# Shaping an antibody Fv against SepF

The target, cell division protein SepF from Euryarchaeota: MPKWFSKSSEDAGSKLDEYKEIDLSEYEMENDVRMYVKFGKISEINEIPTVKREIFEGNIVIIDISLLKNDEIVMKRLLRELKMIVEDINGDIAGVGENYIVVTPKSIKIDRNKLFGGRI

The starting antibody Fv: VH: QVQLVQSGAEVKKPGASVKVSCKVSGYNFTLQNMHWVRQAPGKGLEWMGGFDQLRSKPIYAQKFQGRVTMTEDTSTDTAYMELSSLRSEDTAVYYCATSNALLIYNIYLDPWGQGTLVTVSS VL: QSVVTQPPSVSAAPGQKVTISCSGSSSNIGKNDVSWYQQLPGTAPKLLIYDDDKRPSGIPDRFSGSKSGTSATLGITGLQTGDEADYYCGTWEGSSNDLVFGGGTKLTVL

Computed backbone of the complex, before any changes:
């Protein structure tokens, strides 16, 4: 996968001789990656803590709620938990289309104005 | 089944305020965005603003910014619209209506309350 | 100050078809879904069409909606005297962050 960004962990003193194949697992946390967009299809309440952790870590989370949206008790709990973390970190939250909730970390807003026409 | 039941008619003097209530029954109040729409006698529909449920914040129509306050009480499933500094031009029927709080881009109003007549006269 | 316009009135005979136009711009109808509302005399508005062309449960298929560019159209076929009402289109106006309604169209069934 991407070798387009070099790591900065190596000391300049040994750069002349060491050219080894880069282990891609070591580059999963590249300096240029500031956040991830995470996708998930939530099926039960015990998955809510995973969503909250991702948001707290500064990632954008897109949640497919199609399995839960007709369960009022679970939806009420999910929305309450998401709203609490969004308020705590000053993030944002909005429902998009029939089945998705988008949650953003601090300083990232979900714009009410669509880029283009067309049904979402 | 979902119902929106509004408070009764009001008669007010210019300069006063009015607070209209809208009680929701038959569904989860926190899954609905409440909107307020007014209609002066013989005139069309005019959106005043709505309450974004997921963000817990109102959005006010530009014309009413500074005069309108929209609040909610989740313990009673009741929404409120307060309009201040009333003038005769504010005489209208005031409706509450809901949209789906999970749809930021697909806004339509269903159902509607029965309307509340507010008459502003000296 | 609505940037969305409708004809003030239309009429047709029972059993016939009528269309009601709703004209807007790229910042409203051009990007955003249109909804249509029927208001019978002395009553609250009722949703007829949402998402440009969808009918809620209980609305007969003689009511239809369509959109092309920045204009939307409500179609009513098989007109009945009970269809006499005011009809409003509604859409989001992105430039002012407002929900906007057209001025309304009075339908008379003659």
């Amino acid at each position: 996968m991407p070798k387009w960004f070099s790591k900065s962990s190596e000391d300049a003193g040994s750069k002349l001789d060491e050219y080894k194949e880069i282990d891609l697992s070591e580059y999963e946390m590249e300096n240029d990656v500031r956040m991830y967009v995470k996708f998930g299809k939530i099926s039960e309440i015990n998955e809510i803590p995973t969503v909250k952790r991702e948001i707290f870590e500064g990632n954008i989370v897109i949640i497919d709620i199609s399995l839960l949206k007709n369960d009022e008790i679970v939806m009420k709990r999910l929305l309450r938990e998401l709203k609490m973390i969004v308020e705590d970190i000053n993030g944002d939250i909005a429902g998009v289309g029939e089945n998705y909730i988008v949650v953003t970390p601090k300083s990232i807003k979900i714009d009410r104005n669509k880029l283009f026409g067309g049904r979402i | 089944q979902v119902q929106l039941v509004q408070s009764g008619a009001e008669v007010k003097k210019p300069g006063a305020s009015v607070k209209v209530s809208c009680k929701v029954s038959g569904y989860n109040f926190t899954l609905q965005n409440m909107h307020w729409v007014r209609q002066a006698p013989g005139k069309g529909l005019e959106w005043m603003g709505g309450f974004d449920q997921l963000r817990s914040k109102p959005i006010y129509a530009q014309k009413f910014q500074g005069r309108v306050t929209m609040t909610e009480d989740t313990s009673t499933d009741t929404a409120y619209m307060e309009l201040s500094s009333l003038r005769s031009e504010d005489t209208a029927v005031y409706y509450c209506a809901t949209s789906n709080a999970l749809l930021i881009y697909n806004i339509y109003l269903d159902p509607w309350g029965q309307g509340t007549l507010v008459t502003v006269s000296s | 100050q609505s940037v969305v316009t409708q004809p003030p009135s239309v009429s047709a005979a029972p059993g016939q078809k009528v269309t009601i136009s709703c004209s807007g711009s790229s910042s409203n109808i051009g990007k955003n879904d249109v909804s249509w509302y029927q208001q019978l005399p002395g009553t609250a508005p009722k949703l007829l069409i949402y998402d440009d062309d969808k009918r809620p449960s209980g609305i007969p298929d003689r009511f239809s909606g369509s959109k092309s560019g920045t204009s939307a159209t409500l179609g009513i076929t098989g007109l009945q005297t009970g269809d006499e009402a005011d009809y409003y289109c509604g859409t989001w106006e992105g430039s002012s962050n407002d929900l906007v309604f057209g001025g309304g169209t009075k339908l008379t069934v003659l």

Binder residues carry the prefix VH or VL and are numbered sequentially along each chain; unprefixed residues belong to SepF. The starting Fv covered a helix bearing Met75, Leu79 and Lys83, a strand from Asp92 to Val96, and a loop containing Arg112, Lys114 and Arg119. All structures and binding changes here were computed, not observed.

## Design 1

The replacements were VH Y105F, VL K31I and VL G94N. VH Tyr105 had hydrogen-bonded to the Asp111 backbone, VL Lys31 to Lys114, and VL Gly94 to Asn113.

The variant was predicted to bind about as well as the starting Fv, which remained the current lead. VH Phe105 kept the ring's packing without its hydrogen bond, and VL Ile31 reached Phe116. New packing may have offset lost polar contacts.

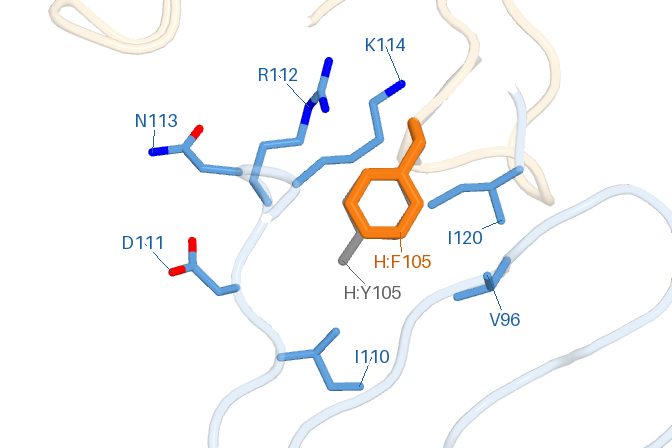
VH Y105F near Asp111 and Arg112, with the old side chain gray, the new one orange and SepF residues blue. The close-ups each come from a single predicted structure, whose polar contacts are dashed; the description keeps to bonds found in a majority of the models.

## Design 2

This design combined VH N28I, T30V and L103R. VH Asn28 and Thr30 had only grazed the helix, while VH Leu103 lay against Gly97.

The changes seemed to help predicted binding, and all three were carried forward. VH Ile28 packed against Asn70 and Glu72, VH Val30 against Lys76 and Leu79, and VH Arg103 formed a salt bridge with Glu98. Closer nonpolar contact and charge pairing could both have contributed.

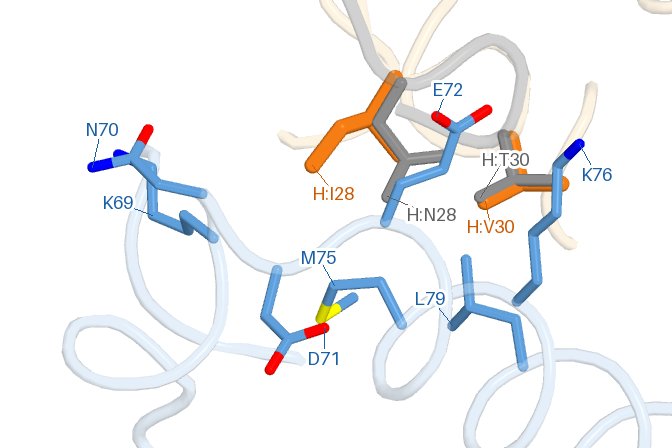
VH N28I and T30V near Glu72, Lys76 and Leu79, with the old binder laid onto the new pose.

## Design 3

Next came VH L102R, VH Y105R and VL G94I. VH Leu102 had nestled against Ile65, Lys69 and Ile101, and VH Tyr105 against Arg112, Lys114 and Ile120; VL Gly94 brushed Asn113.

Predicted binding was far worse, and no reliable pose emerged. The arginines probably suited neither the nonpolar surfaces nor the neighboring positive charges.

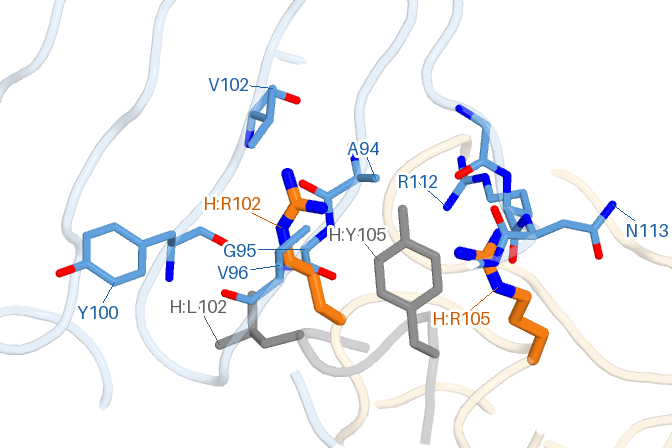
VH L102R and Y105R, laid onto the earlier pose near Val96, Arg112 and Lys114.

## Design 4

VH I28M altered a contact with Asn70 and Glu72. VH D52Y and R55G replaced the salt-bridge partners of Arg112 and Asp92, respectively.

The set was predicted to be detrimental. VH Met28 shifted toward Met75, VH Tyr52 found no stable contact, and VH Gly55 only skimmed Lys83. Leaving Arg112 without its acidic partner was one plausible cause.

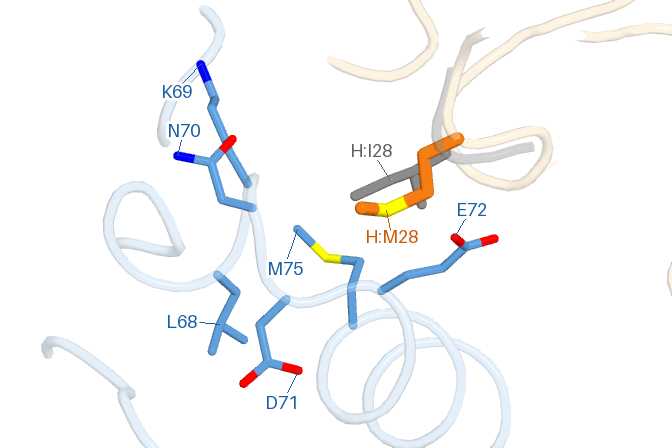
VH I28M beside Asn70, Glu72 and Met75.

## Design 5

The replacements were VH R55E, A101Q and I104S. VH Arg55 had paired with Asp92, VH Ala101 had grazed Gly95, and VH Ile104 had packed against Ala94 and Arg112.

This variant was a far weaker binder in the model, and it docked differently. VH Glu55 met Arg80, VH Gln101 met Lys83, and VH Ser104 made little contact. An acid facing Asp92 and lost nonpolar bulk may have undermined the original pose.

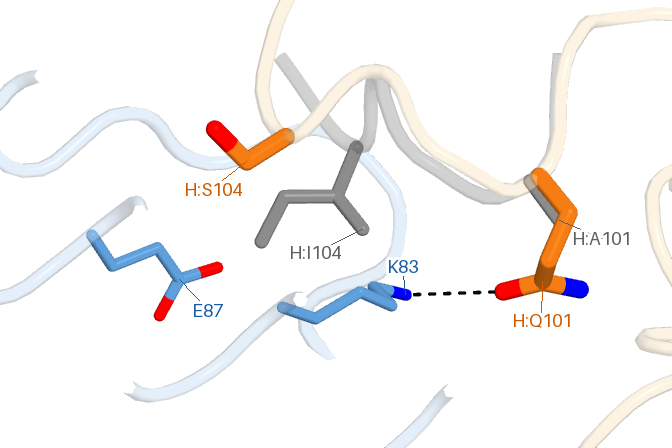
VH I104S and A101Q near Lys83 and Glu87, with the old binder laid onto the new pose.

## Design 6

VH I28R and L102T changed the residues resting against Glu72 and the Ile65–Ile101 patch, respectively. VL D51W replaced an aspartate paired with Arg119.

The changes appeared to hurt computed binding. VH Arg28 scarcely reached the helix, and VL Trp51 touched Arg119 without a salt bridge. VH Thr102 retained only Ile65, probably being too short to fill leucine's place.

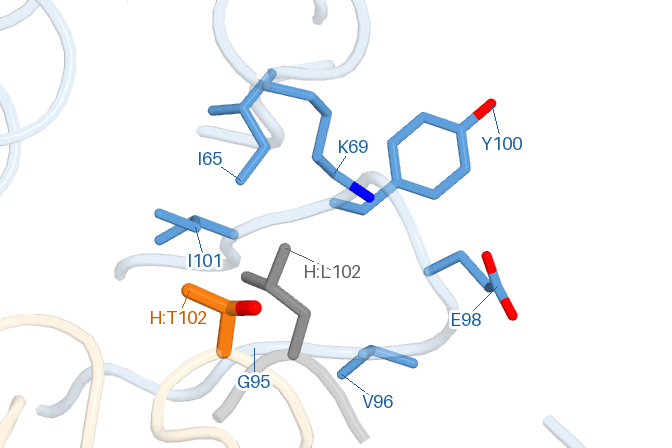
VH L102T near Ile65, Lys69 and Ile101.

## Design 7

This design joined VH D52Y, L102Y and I104L. VH Asp52 had paired with Arg112, VH Leu102 had contacted Ile65 and Ile101, and VH Ile104 had lain along Ala94 and Gly95.

Modelled binding was worse. VH Leu104 preserved its predecessor's contacts, but VH Tyr52 lost the salt bridge and VH Tyr102 left both isoleucines. The two aromatic replacements were therefore the likelier causes.

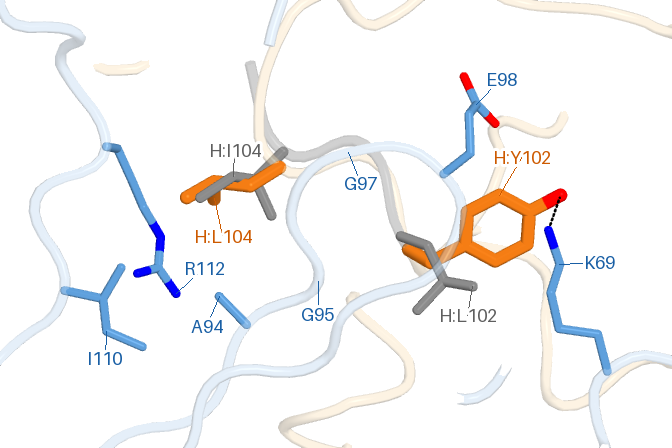
VH L102Y and I104L near Lys69, Ala94, Glu98 and Arg112.

## Design 8

The replacements were VH Y105F, VH N106D and VL K31I. VH Tyr105 had hydrogen-bonded to Asp111, VH Asn106 had rested against Arg119, and VL Lys31 had made a backbone hydrogen bond with Lys114.

The combination was predicted to be beneficial and became the current lead. VH Phe105 packed along Arg112 to Lys114, VH Asp106 formed a salt bridge with Lys114, and VL Ile31 added contact with Phe116. Adding an acid and removing a lysine plausibly suited this basic loop. Design 1 shared two replacements but differed elsewhere, so it did not isolate the aspartate's effect.

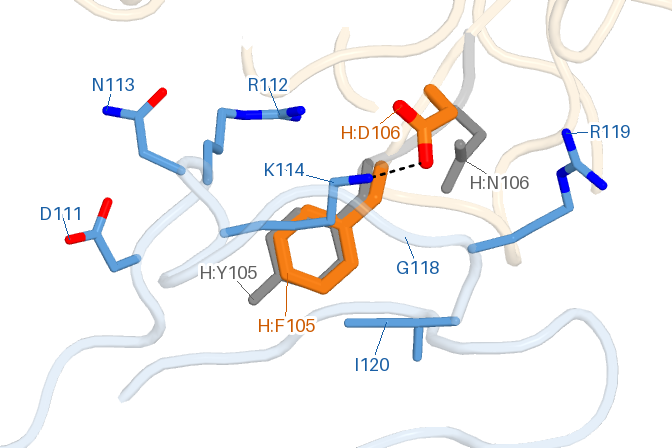
VH Y105F and N106D beside Arg112, Lys114 and Arg119.

## Design 9

VH R55Q and D106N replaced the partners of Asp92 and Lys114, while VH N100D changed a residue that grazed Glu98.

The variant was predicted to be a weaker binder than the current lead. Both salt bridges became hydrogen bonds, and VH Asp100 made no lasting contact. The cost might have come from those exchanges or from placing an acid near Glu98.

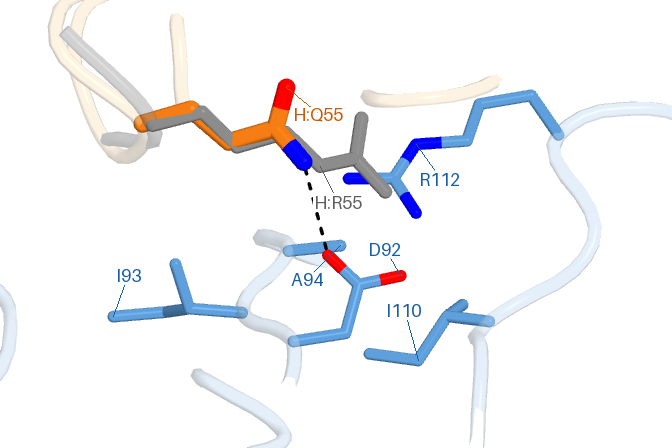
VH R55Q near Asp92, Ile93 and Ile110.

## Design 10

Here VH D52P and D106G replaced the aspartates paired with Arg112 and Lys114. VL D53N changed a residue at the fringe of Arg119.

In the model, the changes hurt greatly. Neither new VH residue held a contact, although VL Asp52 gained a salt bridge with Arg119. Beyond the lost charges, proline and glycine may have disturbed the shapes of their loops.

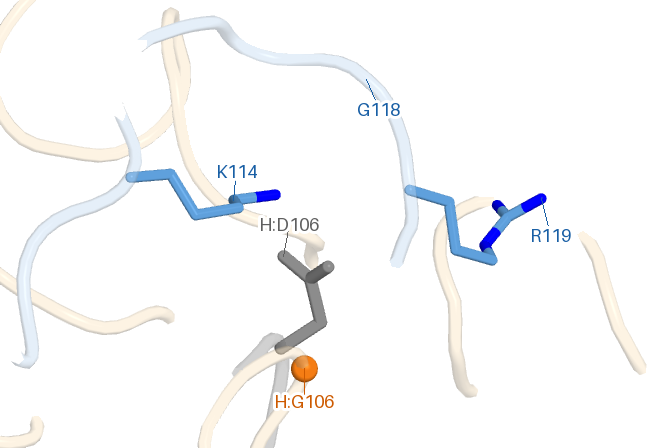
VH D106G near Lys114 and Arg119.

## Design 11

The replacements were VH V30N, R103K and I104L. VH Val30 had packed against Lys76 and Leu79, VH Arg103 had paired with Glu98, and VH Ile104 had touched Gly95 and Arg112.

Computed binding was worse. VH Leu104 kept those contacts, but VH Asn30 barely reached the helix, and VH Lys103 touched Glu98 without a salt bridge. Positive charge alone apparently could not reproduce arginine's reach and geometry.

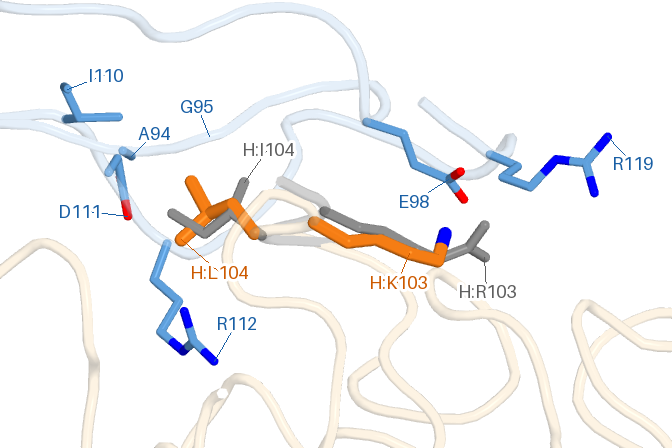
VH I104L and R103K near Ala94, Glu98 and Arg112.

## Design 12

VH Q53N, VH A101G and VL D52S altered peripheral residues. VH Gln53 had no stable contact, VH Ala101 grazed Gly95, and VL Asp52 grazed Arg119.

The set was predicted to be strongly detrimental, and the pose changed. The new residues made almost no contact, and the lost contacts were too slight to explain the result.

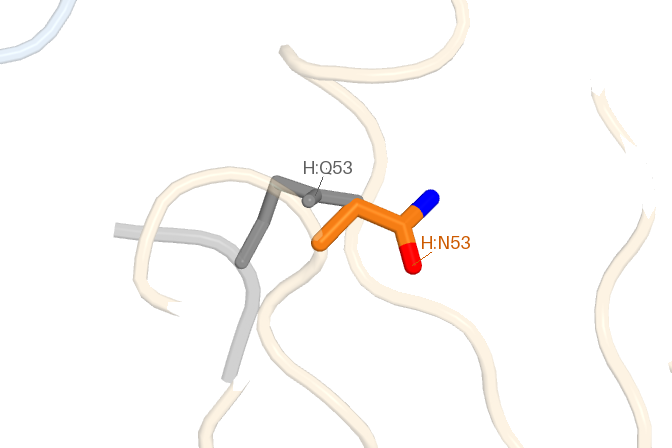
VH Q53N with the old binder laid onto the new pose and no SepF residue close enough to draw.

## Design 13

This design combined VH L31F, VH R103Y and VL D51S. VH Leu31 had packed against Lys69 and Met75, while VH Arg103 and VL Asp51 had paired with Glu98 and Arg119.

The variant was expected to bind far more weakly. VH Phe31 moved toward Leu79, and neighboring helix contacts were lost. VH Tyr103 and VL Ser51 still touched their partners, but such packing probably could not replace two salt bridges.

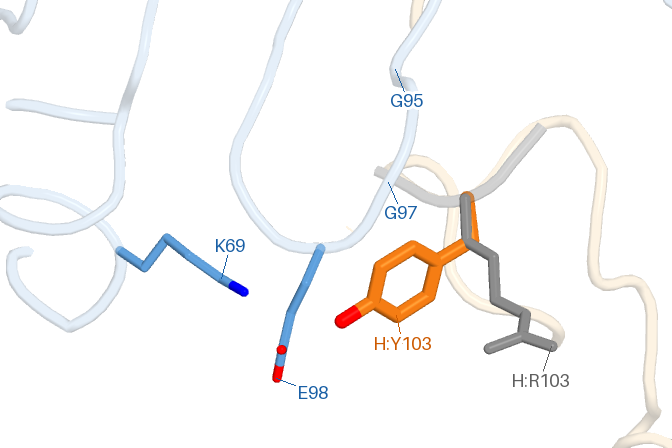
VH R103Y beside Gly97 and Glu98.

## Design 14

VH R55A and D106I replaced the partners of Asp92 and Lys114. VL K54L replaced a lysine lying near the like-charged Arg119.

The changes seemed to do little to predicted binding, and the current lead was kept. Both salt bridges vanished, while VL Leu54 packed against Arg119 and VH Asn100 hydrogen-bonded to Glu98. Relieved repulsion may have compensated; neither bridge appeared indispensable.

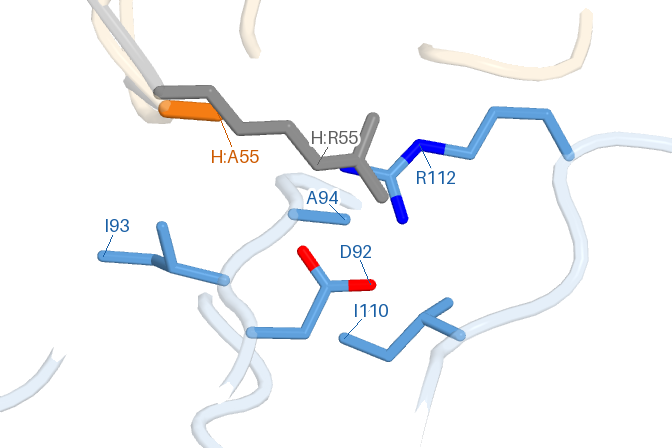
VH R55A near Asp92, Ile93 and Arg112.

## Design 15

The replacements were VH R103Q, VL N32I and VL D52G. VH Arg103 had paired with Glu98, while VL Asn32 and Asp52 had only brushed Lys114 and Arg119.

Predicted binding was worse. VH Gln103 left Glu98 for the Ile120 backbone, and the VL replacements added no contact. As with lysine and tyrosine at this position, the lost salt bridge was a likely contributor.

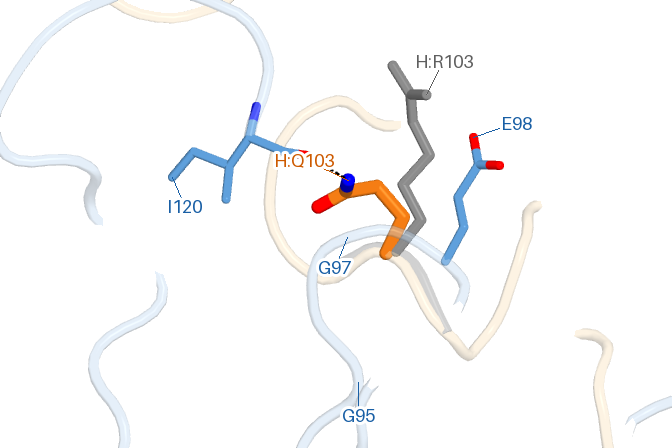
VH R103Q near Glu98 and Ile120.

## What SepF wants from a binder

Design 8 was the best overall, with a confidently modelled interface and better predicted binding than the start. It carried VH N28I, T30V, L103R, Y105F and N106D, together with VL K31I.

Its sequence: VH: QVQLVQSGAEVKKPGASVKVSCKVSGYIFVLQNMHWVRQAPGKGLEWMGGFDQLRSKPIYAQKFQGRVTMTEDTSTDTAYMELSSLRSEDTAVYYCATSNALRIFDIYLDPWGQGTLVTVSS VL: QSVVTQPPSVSAAPGQKVTISCSGSSSNIGINDVSWYQQLPGTAPKLLIYDDDKRPSGIPDRFSGSKSGTSATLGITGLQTGDEADYYCGTWEGSSNDLVFGGGTKLTVL

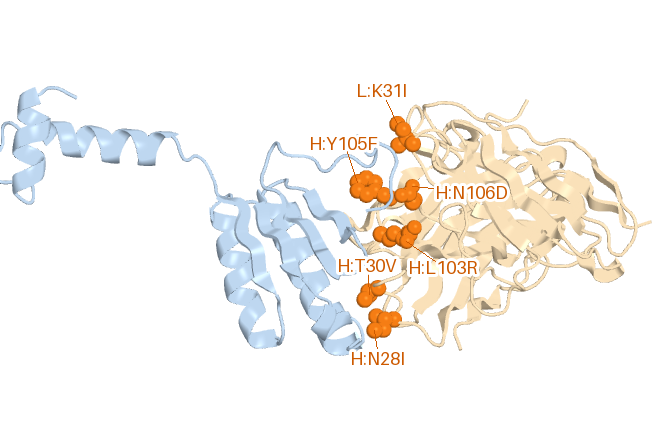
The final complex, with SepF pale blue, the Fv pale orange and side chains that differ from the start as orange spheres.

Because replacements came in groups, each preference is an inference. The predictions favor branched nonpolar residues at VH 28 and 30 against the helix, leucine at VH 102 against Ile65 and Ile101, and isoleucine at VH 104, whose backbone pairs with Gly95. Along the basic loop, they favor an aromatic ring at VH 105 and accommodate isoleucine at VL 31 beside Phe116.

The best-supported charge pairs are VH Asp52 with Arg112, VH Arg103 with Glu98, and VL Asp51 with Arg119; those at VH 55 and 106 appear more negotiable. The predictions disfavor breaking the three main pairs, putting polar or bulkier residues at VH 102, adding positive charge beside the basic loop, and introducing glycine or proline into the binding loops.